Student: A tryptophan on a target loop stands out at this site, with several antibody side chains gathered around it. The target is a 4-fold beta flower protein from Gammaproteobacteria.

Its sequence: MTPIFDKDSLLSGWFDGQNLFDLNMGWSGFITGGNVFEPGAVSWLGQVRGDVFLDRDGKPVAWMNKAKPAGTLKPLRPLKPLKPLRPLRPLRPLKPLKPLKPLVKLAPTGGWSRLSYQDWVSGR

The starting antibody Fv: VH: QVQLQESGPGLVKPSQTLSLSCTVSGGSINSVFILWSWIRQYPGKGLEWIGYILLGGKTRYNPSLKSRITISQHTSENQFSLKLNSVTVADTAVYYCARLRLGISQHQYFDIWGQGTMVTVSS VL: QSVLTQPPSASGSPGQSVTISCTGTSSNIGDDGYVSWYQHHPGKAPKLIISENSKRPSGVPDRFSGSKSGNTASLTVSGLQAEDEAEYYCSSRDDKGNVVFGGGTKLTVL

Co-folded model of the target and the binder:
């Protein structure tokens, strides 16, 4: 499990390589084809670029350790999620140990998203 | 083999809360790409979706019933539950729990159903 | 009122074919939507017979077939047998993530 941090470097969730989870290990999103989707309605939430999660406006909303966050131009919303390359795994994730807070402050060129991680994965 | 079994009282008085549980065996309730669902059928009518819950407690409810529904997960018992408030005779139905899968193409389908439980709302 | 429209009844003689329609809108069935079909014998649990518009799960006879065009899905039952007498329901997901069902079709084998 890889920790997900917000704009203030506070732990906000976890990433298993395909799925996003909140701090209580609630399933909050999944990735196919570099795009993040809300699990119930399969609503598009934005793109992932490297270790940086972008909101629907292309602004960084969250990041993983070793990221160099940068925004992009507002991406075109896909009409539907791309098919995953591998079968989805219905495995229960284990809650990881709390990681050390990253020392590096990030200052993306286009600014951060106004959304919190929790508001973003809720589809705001 | 995953199996689902509904449990709860078969008779509920009007204005009270209908409360049902679904026990999952042969698999974990804490699974991604599964939407644990409640569906009902009034006698002589079609199927009506009540709602679902996914890993971590996020829910979606039928808008026509939304104000009266609570669906919850009970991870230690490998169960999920339905509460329907302020019931009337119109809530008399067979209640099913079912496993709704989100598949590879992001389509969805109910692959496993419980046997169903009849709930009668009567004085 | 069901969100998806099905004929309330259909019938055929043994060995014939029957097609049951399921009509929705662009927000649930449409070009990108997926339809599943369920067979329901009274007193039993519903059974999945078609997923992904046209896919048969293991154990479902090949006389059941599904298709979709525009906002309409179709279930075809060929070579009708007495055991095919049941209620049939279509289902999809709308653009808000809600599950929607058709009103059901009672298939009678004459």
């Amino acid at each position: 499990m890889t920790p997900i941090f917000d704009k203030d470097s506070l732990l906000s969730g976890w990433f298993d390589g395909q799925n996003l989870f909140d701090l209580n290990m609630g399933w909050s999103g999944f990735i196919t084809g570099g795009n993040v989707f809300e699990p119930g309605a399969v609503s598009w939430l934005g793109q992932v670029r490297g270790d940086v999660f972008l909101d629907r406006d292309g602004k960084p909303v969250a990041w993983m350790n070793k990221a160099k966050p940068a925004g992009t131009l507002k991406p075109l919303r896909p009409l539907k999620p791309l098919k995953p390359l591998r079968p989805l795994r219905p495995l229960r994730p284990l809650k990881p140990l709390k990681p050390l807070k990253p020392l590096v402050k990030l200052a993306p060129t286009g600014g951060w998203s106004r959304l919190s991680y929790q508001d973003w994965v809720s589809g705001r | 083999q995953v199996q689902l079994q509904e449990s709860g009282p078969g008779l509920v008085k009007p204005s009270q809360t209908l409360s049902l549980s679904c026990t999952v065996s042969g698999g974990s309730i804490n699974s991604v790409f599964i939407l644990w669902s409640w569906i009902r059928q009034y006698p002589g009518k079609g199927l009506e979706w009540i709602g679902y819950i996914l890993l971590g407690g996020k829910t979606r409810y039928n808008p026509s019933l939304k104000s009266r529904i609570t669906i919850s997960q009970h991870t230690s018992e490998n169960q999920f539950s339905l509460k329907l408030n302020s019931v009337t005779v119109a809530d008399t139905a067979v209640y099913y729990c079912a496993r709704l899968r989100l598949g590879i193409s992001q389509h969805q389908y109910f692959d496993i159903w419980g046997q169903g439980t009849m709930v009668t709302v009567s004085s | 009122q069901s969100v998806l429209t099905q004929p309330p009844s259909a019938s055929g003689s043994p060995g014939q074919s029957v097609t049951i329609s399921c009509t929705g809108t662009s927000s649930n069935i449409g070009d990108d939507g997926y339809v599943s079909w369920y067979q329901h014998h009274p007193g039993k649990a519903p059974k999945l017979i078609i997923s992904e518009n046209s896919k048969r799960p293991s154990g479902v006879p090949d006389r059941f077939s599904g298709s979709k065009s525009g906002n309409t899905a179709s279930l075809t039952v060929s070579g009708l047998q007495a055991e095919d007498e049941a209620e049939y329901y279509c289902s999809s997901r709308d653009d808000k993530g809600n599950v929607v069902f058709g009103g059901g079709t009672k298939l009678t084998v004459l």

How do they meet?

Tutor: That tryptophan is Trp27. Target residues take no prefix, H: and L: mark the heavy and light chains, and numbering is sequential along each. CDR-H1 and CDR-H2 surround Trp27, while CDR-H3 reaches Phe30, Val42 and a proline-rich loop. All structures and outcomes here are model predictions, untested by experiment.

Student: The first candidate is H:Y52F. The tyrosine rests on Gly40 and hydrogen-bonds to its backbone. What happens?

Tutor: Predicted affinity is higher, and this becomes the parent sequence. The ring stays on Gly40 without the hydrogen bond. H:Phe33 gains contact with Gln18, H:Leu55 with Pro93 and H:Leu102 with Pro39, while H:Arg60 loses its salt bridge to Glu38. Removing the hydroxyl may let the loops settle closer.

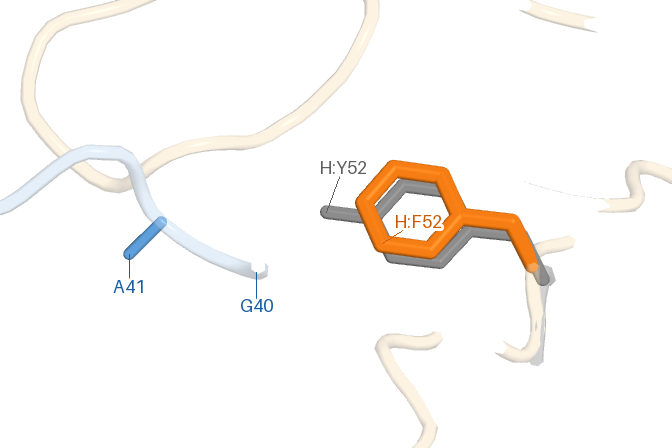
H:Y52F beside Gly40 and Ala41, with the old side chain gray, the new one orange and target residues blue. Dashes in these pictures mark polar contacts in a single prediction; the text follows the consensus of the predictions, so the two can differ.

Student: What about H:S31E with H:V32Y? The serine grazes Leu91, and the valine sits against Asn19, Phe21, Trp27 and Pro90.

Tutor: That brings a large predicted loss. No reliable binding arrangement emerges. Tyrosine may be too big for the valine's niche, though the glutamate could also contribute.

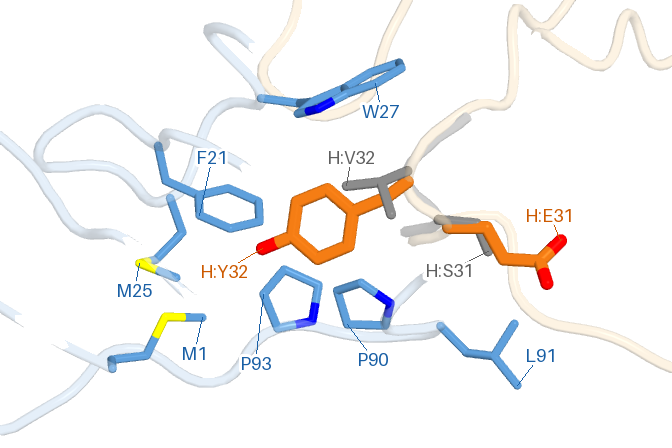
H:V32Y and H:S31E overlaid on the parent pose, near Phe21, Trp27 and Leu91.

Student: And H:L54H, H:L55V and L:D32F? Both leucines touch Trp27, H:Leu55 also through a backbone hydrogen bond, and the aspartate meets Lys80 and Pro81.

Tutor: This candidate is predicted to bind far more weakly. Its placement is uncertain. The leucines' nonpolar fit around Trp27 may be disrupted, but no single mutation can be blamed.

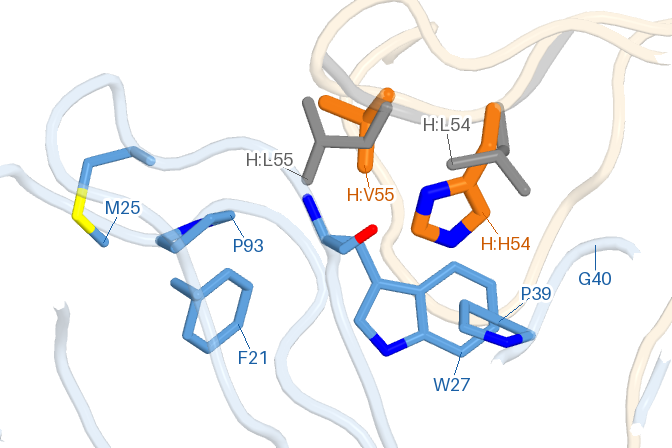
H:L55V and H:L54H overlaid on the parent pose, near Trp27, Pro39 and Pro93.

Student: H:Lys58 forms a salt bridge with Glu38, and H:Ser105 touches Pro84. What do H:K58Y and H:S105I do?

Tutor: Predicted affinity is much lower. The antibody sits differently, with the tyrosine on target Val104 and the isoleucine against Leu97 and Pro99, its backbone bonded to Leu100. Losing the charge pair or adding hydrophobic surface might favor that shift.

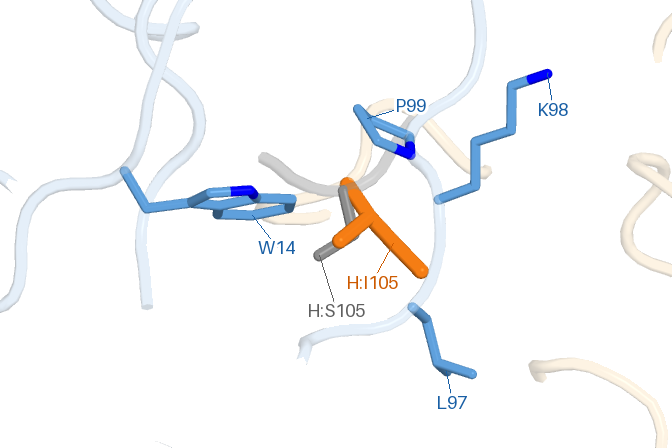
H:S105I near Leu97 and Pro99, with the parent overlaid on the new pose.

Student: How about H:L55D with H:I104D? The leucine covers Trp27 and Pro93; the isoleucine touches Pro84 and Pro87, and its backbone bonds to Thr32.

Tutor: The predicted loss is large. There is no dependable pose, but placing charges against those nonpolar rings probably costs favorable interactions with water.

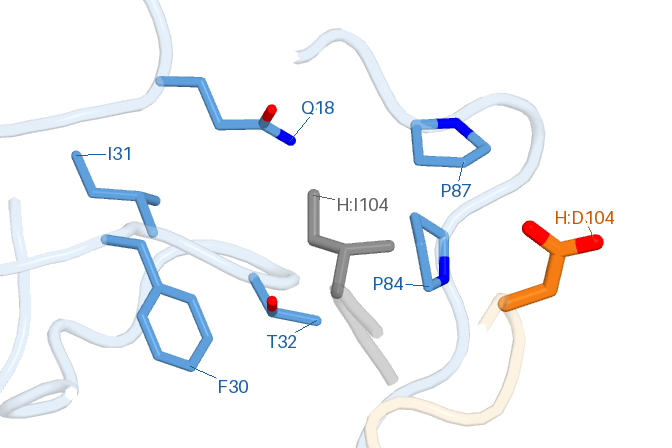
H:I104D overlaid on the parent pose, near Thr32, Pro84 and Pro87.

Student: Take H:V32A, H:F52L and L:G97L. The valine adjoins Phe21 and Trp27, the phenylalanine lies on Gly40, and the glycine skims Gly40 and Ala41.

Tutor: Binding is predicted to be much weaker. The contacts are unresolved. Smaller heavy-chain residues may leave gaps, or the light-chain leucine may crowd the target.

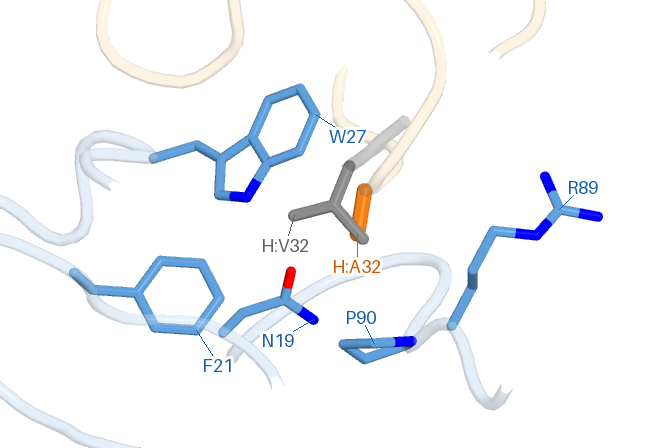
H:V32A overlaid on the parent pose, near Asn19, Phe21 and Trp27.

Student: What of H:N30S with H:G103T? The asparagine only brushes Leu91, Arg92 and Pro93, and the glycine has no consistent contact.

Tutor: The pair is predicted to bind more tightly, and both join the parent sequence. Serine keeps the same light contacts, and threonine just reaches Phe30. That explains little, though replacing glycine might steady CDR-H3.

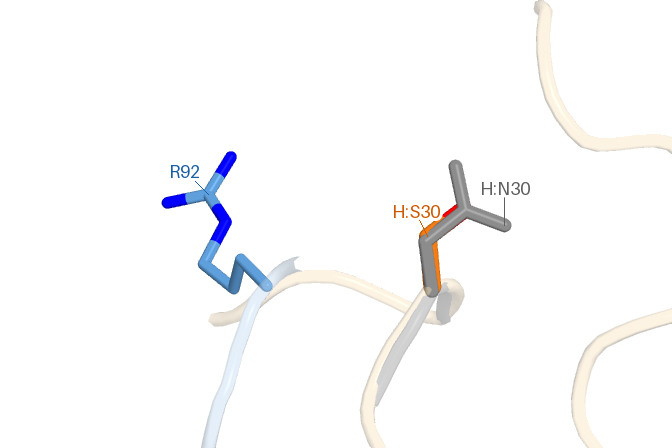
H:N30S beside Arg92.

Student: And H:S31R alone, where serine grazes Leu91?

Tutor: Predicted affinity is about the same, so the serine stays. Arginine lies more fully against Leu91, evidently without net benefit.

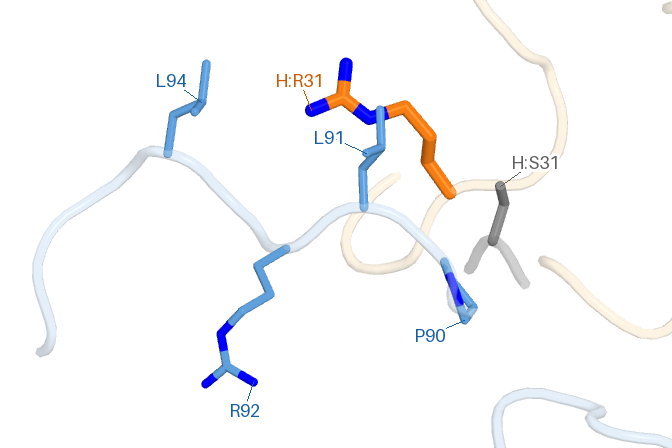
H:S31R near Pro90, Leu91 and Arg92.

Student: H:Ser105 now hydrogen-bonds to the Leu82 backbone, and L:Gly97 still skims Gly40 and Ala41. What follows from H:S105F with L:G97Y?

Tutor: A large predicted loss. The antibody cannot be placed with confidence. Either site may lack room for a ring, and phenylalanine cannot supply serine's hydroxyl.

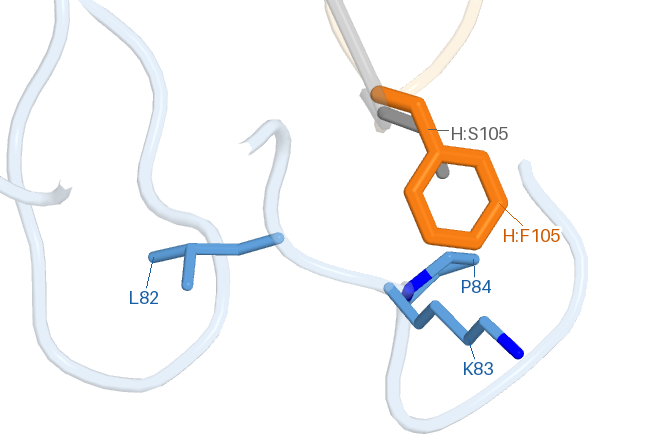
H:S105F overlaid on the parent pose, near Leu82, Lys83 and Pro84.

Student: Consider H:L54Y, H:L55T and L:R93K. The leucines flank Trp27, and the arginine leans on Val42.

Tutor: Predicted affinity is far lower. No trustworthy pose results. As with histidine and valine earlier, the replacements may fit Trp27 poorly, although the lysine's share is unknown.

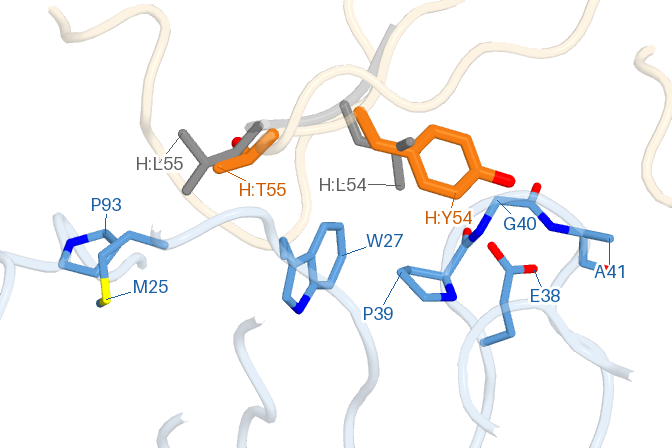
H:L55T and H:L54Y overlaid on the parent pose, near Trp27, Pro39 and Pro93.

Student: What about H:I104G? Here the isoleucine touches Gln18 and Pro84, with its backbone bonded to Thr32.

Tutor: It is predicted to bind more weakly. Glycine holds no lasting contact, and H:Leu102 loses Pro39, H:Gln106 loses Phe30 and L:Arg93 loses Val42. A side chain here seems to help position the surrounding interface.

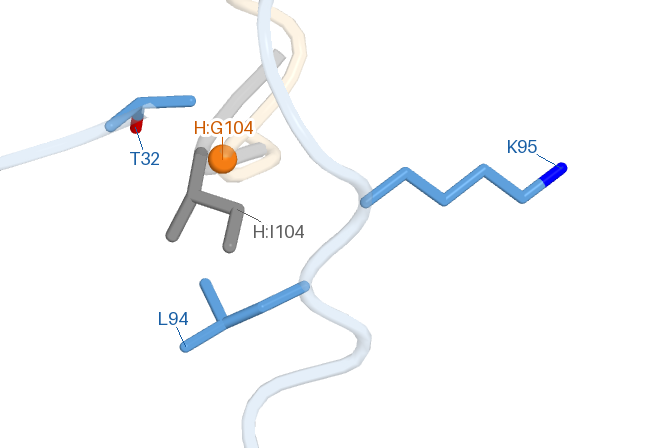
H:I104G with Thr32, Leu94 and Lys95, the parent overlaid on the new pose.

Student: And H:S30R with H:F33H? The serine brushes Leu91 through Pro93, while the phenylalanine meets Gln18, Trp27 and Phe30.

Tutor: Predicted binding is essentially unchanged, and neither is kept. Arginine remains peripheral. Histidine retains Trp27 and Phe30, reaches Leu88 and hydrogen-bonds to Asn19, but H:Val32 loses Asn19 and H:Leu55 loses its packing against Trp27. These changes may cancel.

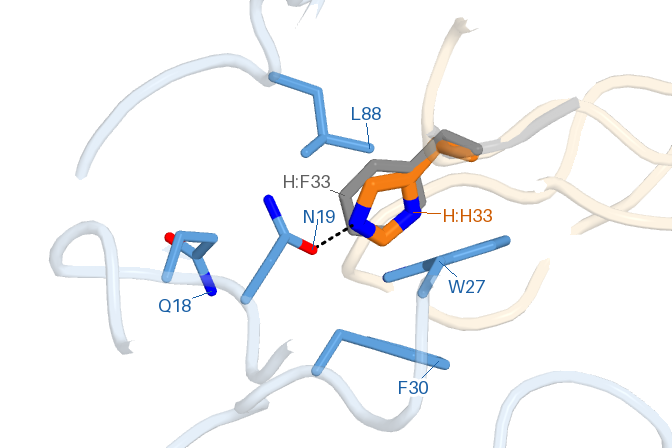
H:F33H among Asn19, Trp27, Phe30 and Leu88.

Student: Suppose that same phenylalanine changes through H:F33S, alongside L:D32W, where the aspartate lightly touches Leu79 and Lys80?

Tutor: That candidate is predicted to bind much more weakly. Its geometry is uncertain. Since histidine is tolerated, position H:33 may need a ring, but the bulky tryptophan could also be responsible.

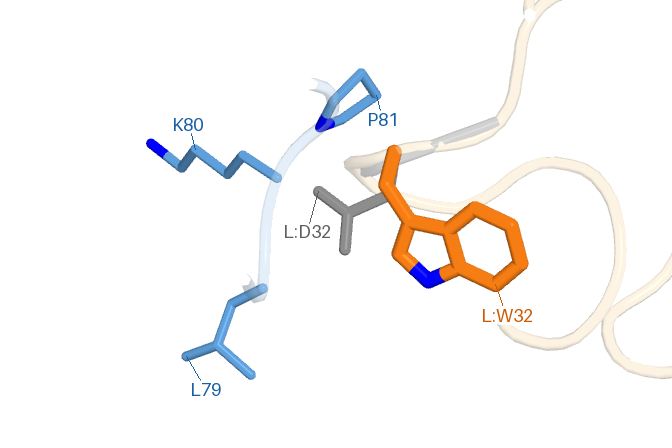
L:D32W overlaid on the parent pose, near Leu79, Lys80 and Pro81.

Student: What do H:I104E, H:Q106L and H:Q108R do together? The isoleucine contacts Gln18, Thr32 and Pro84; H:Gln106 lies on Phe30, Phe37 and Val42; H:Gln108 just reaches Val42.

Tutor: They give a predicted gain, and all enter the parent sequence. Glutamate keeps the Thr32 and Pro84 contacts and hydrogen-bonds to Gln18. Leucine covers glutamine's hydrophobic patch plus Pro81. Arginine bonds to the backbone of Gly40, which H:Leu54 now touches too. Any of these could help. Glutamate may offer reach that aspartate and glycine lack, though aspartate never appears alone.

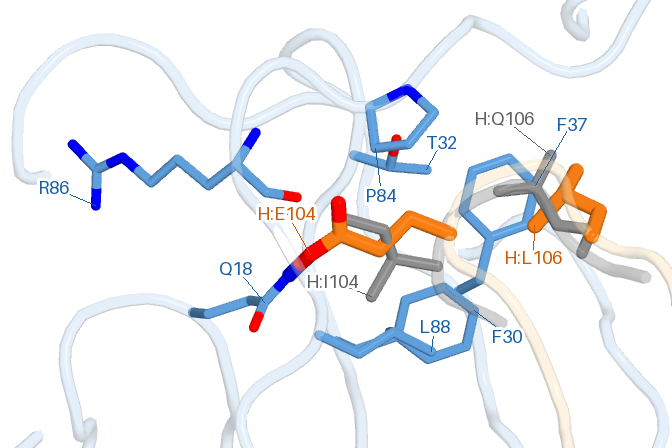
H:I104E and H:Q106L near Gln18, Phe30, Phe37 and Pro84.

Student: How does H:G56Y fare? The glycine makes only glancing contact with Gly26.

Tutor: Predicted affinity falls sharply. No convincing pose emerges. This turn beside H:Leu55 probably needs glycine's small size or backbone freedom.

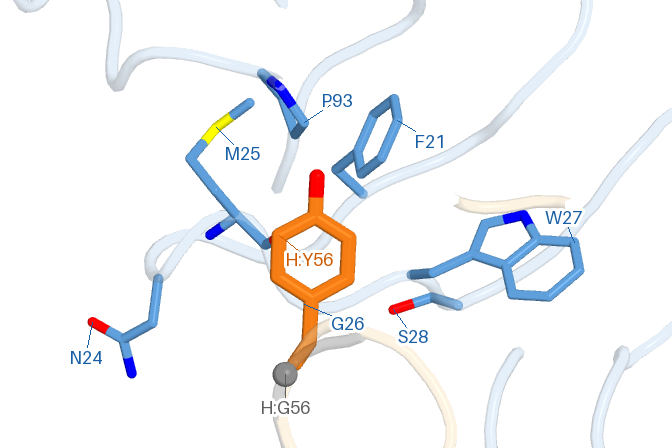
H:G56Y overlaid on the parent pose, near Met25, Gly26 and Trp27.

Student: And H:F52P, H:L54E and H:L102F? The phenylalanine rests on Gly40, H:Leu54 on Trp27, Pro39 and Gly40, and H:Leu102 on Phe30, Pro39 and Val42.

Tutor: Together they cause a large predicted loss. The new contacts are unclear. Proline could distort CDR-H2, glutamate could bury a charge, and phenylalanine could overfill the leucine's space.

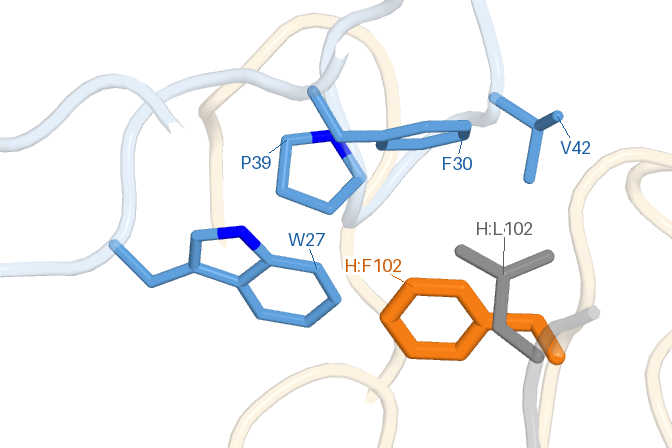
H:L102F overlaid on the parent pose, near Phe30, Pro39 and Val42.

Student: What about H:R60V, H:L102H and L:G97A? The arginine touches Ala41, the leucine occupies that same nonpolar patch, and the glycine skims Gly40 and Ala41.

Tutor: This candidate is predicted to bind far more weakly. Valine meets Gly40 and alanine meets Ala41, but histidine keeps only Phe30. CDR-H1 gains contacts with Leu91 and Asn19, while H:Leu54 loses Gly40 and H:Glu104 loses its Thr32 bond. A polar ring may suit the patch poorly, though its effect is not isolated.

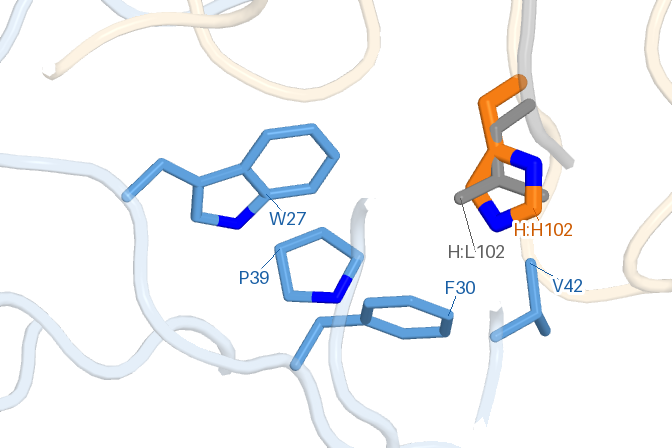
H:L102H near Trp27, Phe30, Pro39 and Val42.

Student: Which design comes out best overall?

Tutor: The parent sequence carrying H:N30S, H:Y52F, H:G103T, H:I104E, H:Q106L and H:Q108R. It is predicted to bind much more tightly than the start, with a confidently modelled interface.

Its sequence: VH: QVQLQESGPGLVKPSQTLSLSCTVSGGSISSVFILWSWIRQYPGKGLEWIGFILLGGKTRYNPSLKSRITISQHTSENQFSLKLNSVTVADTAVYYCARLRLTESLHRYFDIWGQGTMVTVSS VL: QSVLTQPPSASGSPGQSVTISCTGTSSNIGDDGYVSWYQHHPGKAPKLIISENSKRPSGVPDRFSGSKSGNTASLTVSGLQAEDEAEYYCSSRDDKGNVVFGGGTKLTVL

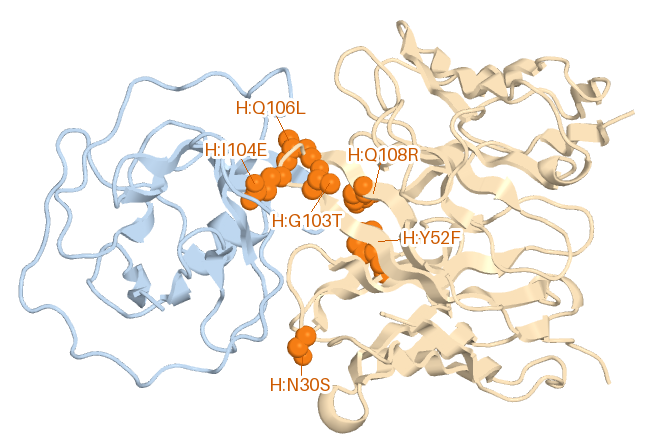
The final complex, with the target pale blue, the binder pale orange and the mutated side chains as orange spheres.

Student: So what does this target want from a binder?

Tutor: The predictions favor closely fitted nonpolar side chains on two adjoining patches. Around Trp27, that means compact H:Val32, a ring at H:33, and H:Leu54 and H:Leu55, with H:Phe52 on nearby Gly40. Across Phe30 and Val42, it means H:Leu102 and H:Leu106. Polar groups fit where they have partners: H:Lys58 with Glu38, H:Arg108 with the Gly40 backbone, and H:Glu104 with Gln18, while still reaching Pro84.

They argue against removing the side chain at H:104 or putting a bulky ring at H:Gly56. More tentatively, because those mutations come in combinations, they disfavor charged or polar replacements for H:Leu54, H:Leu55 and H:Leu102, and added bulk at H:Val32, H:Ser105, L:Asp32 or L:Gly97.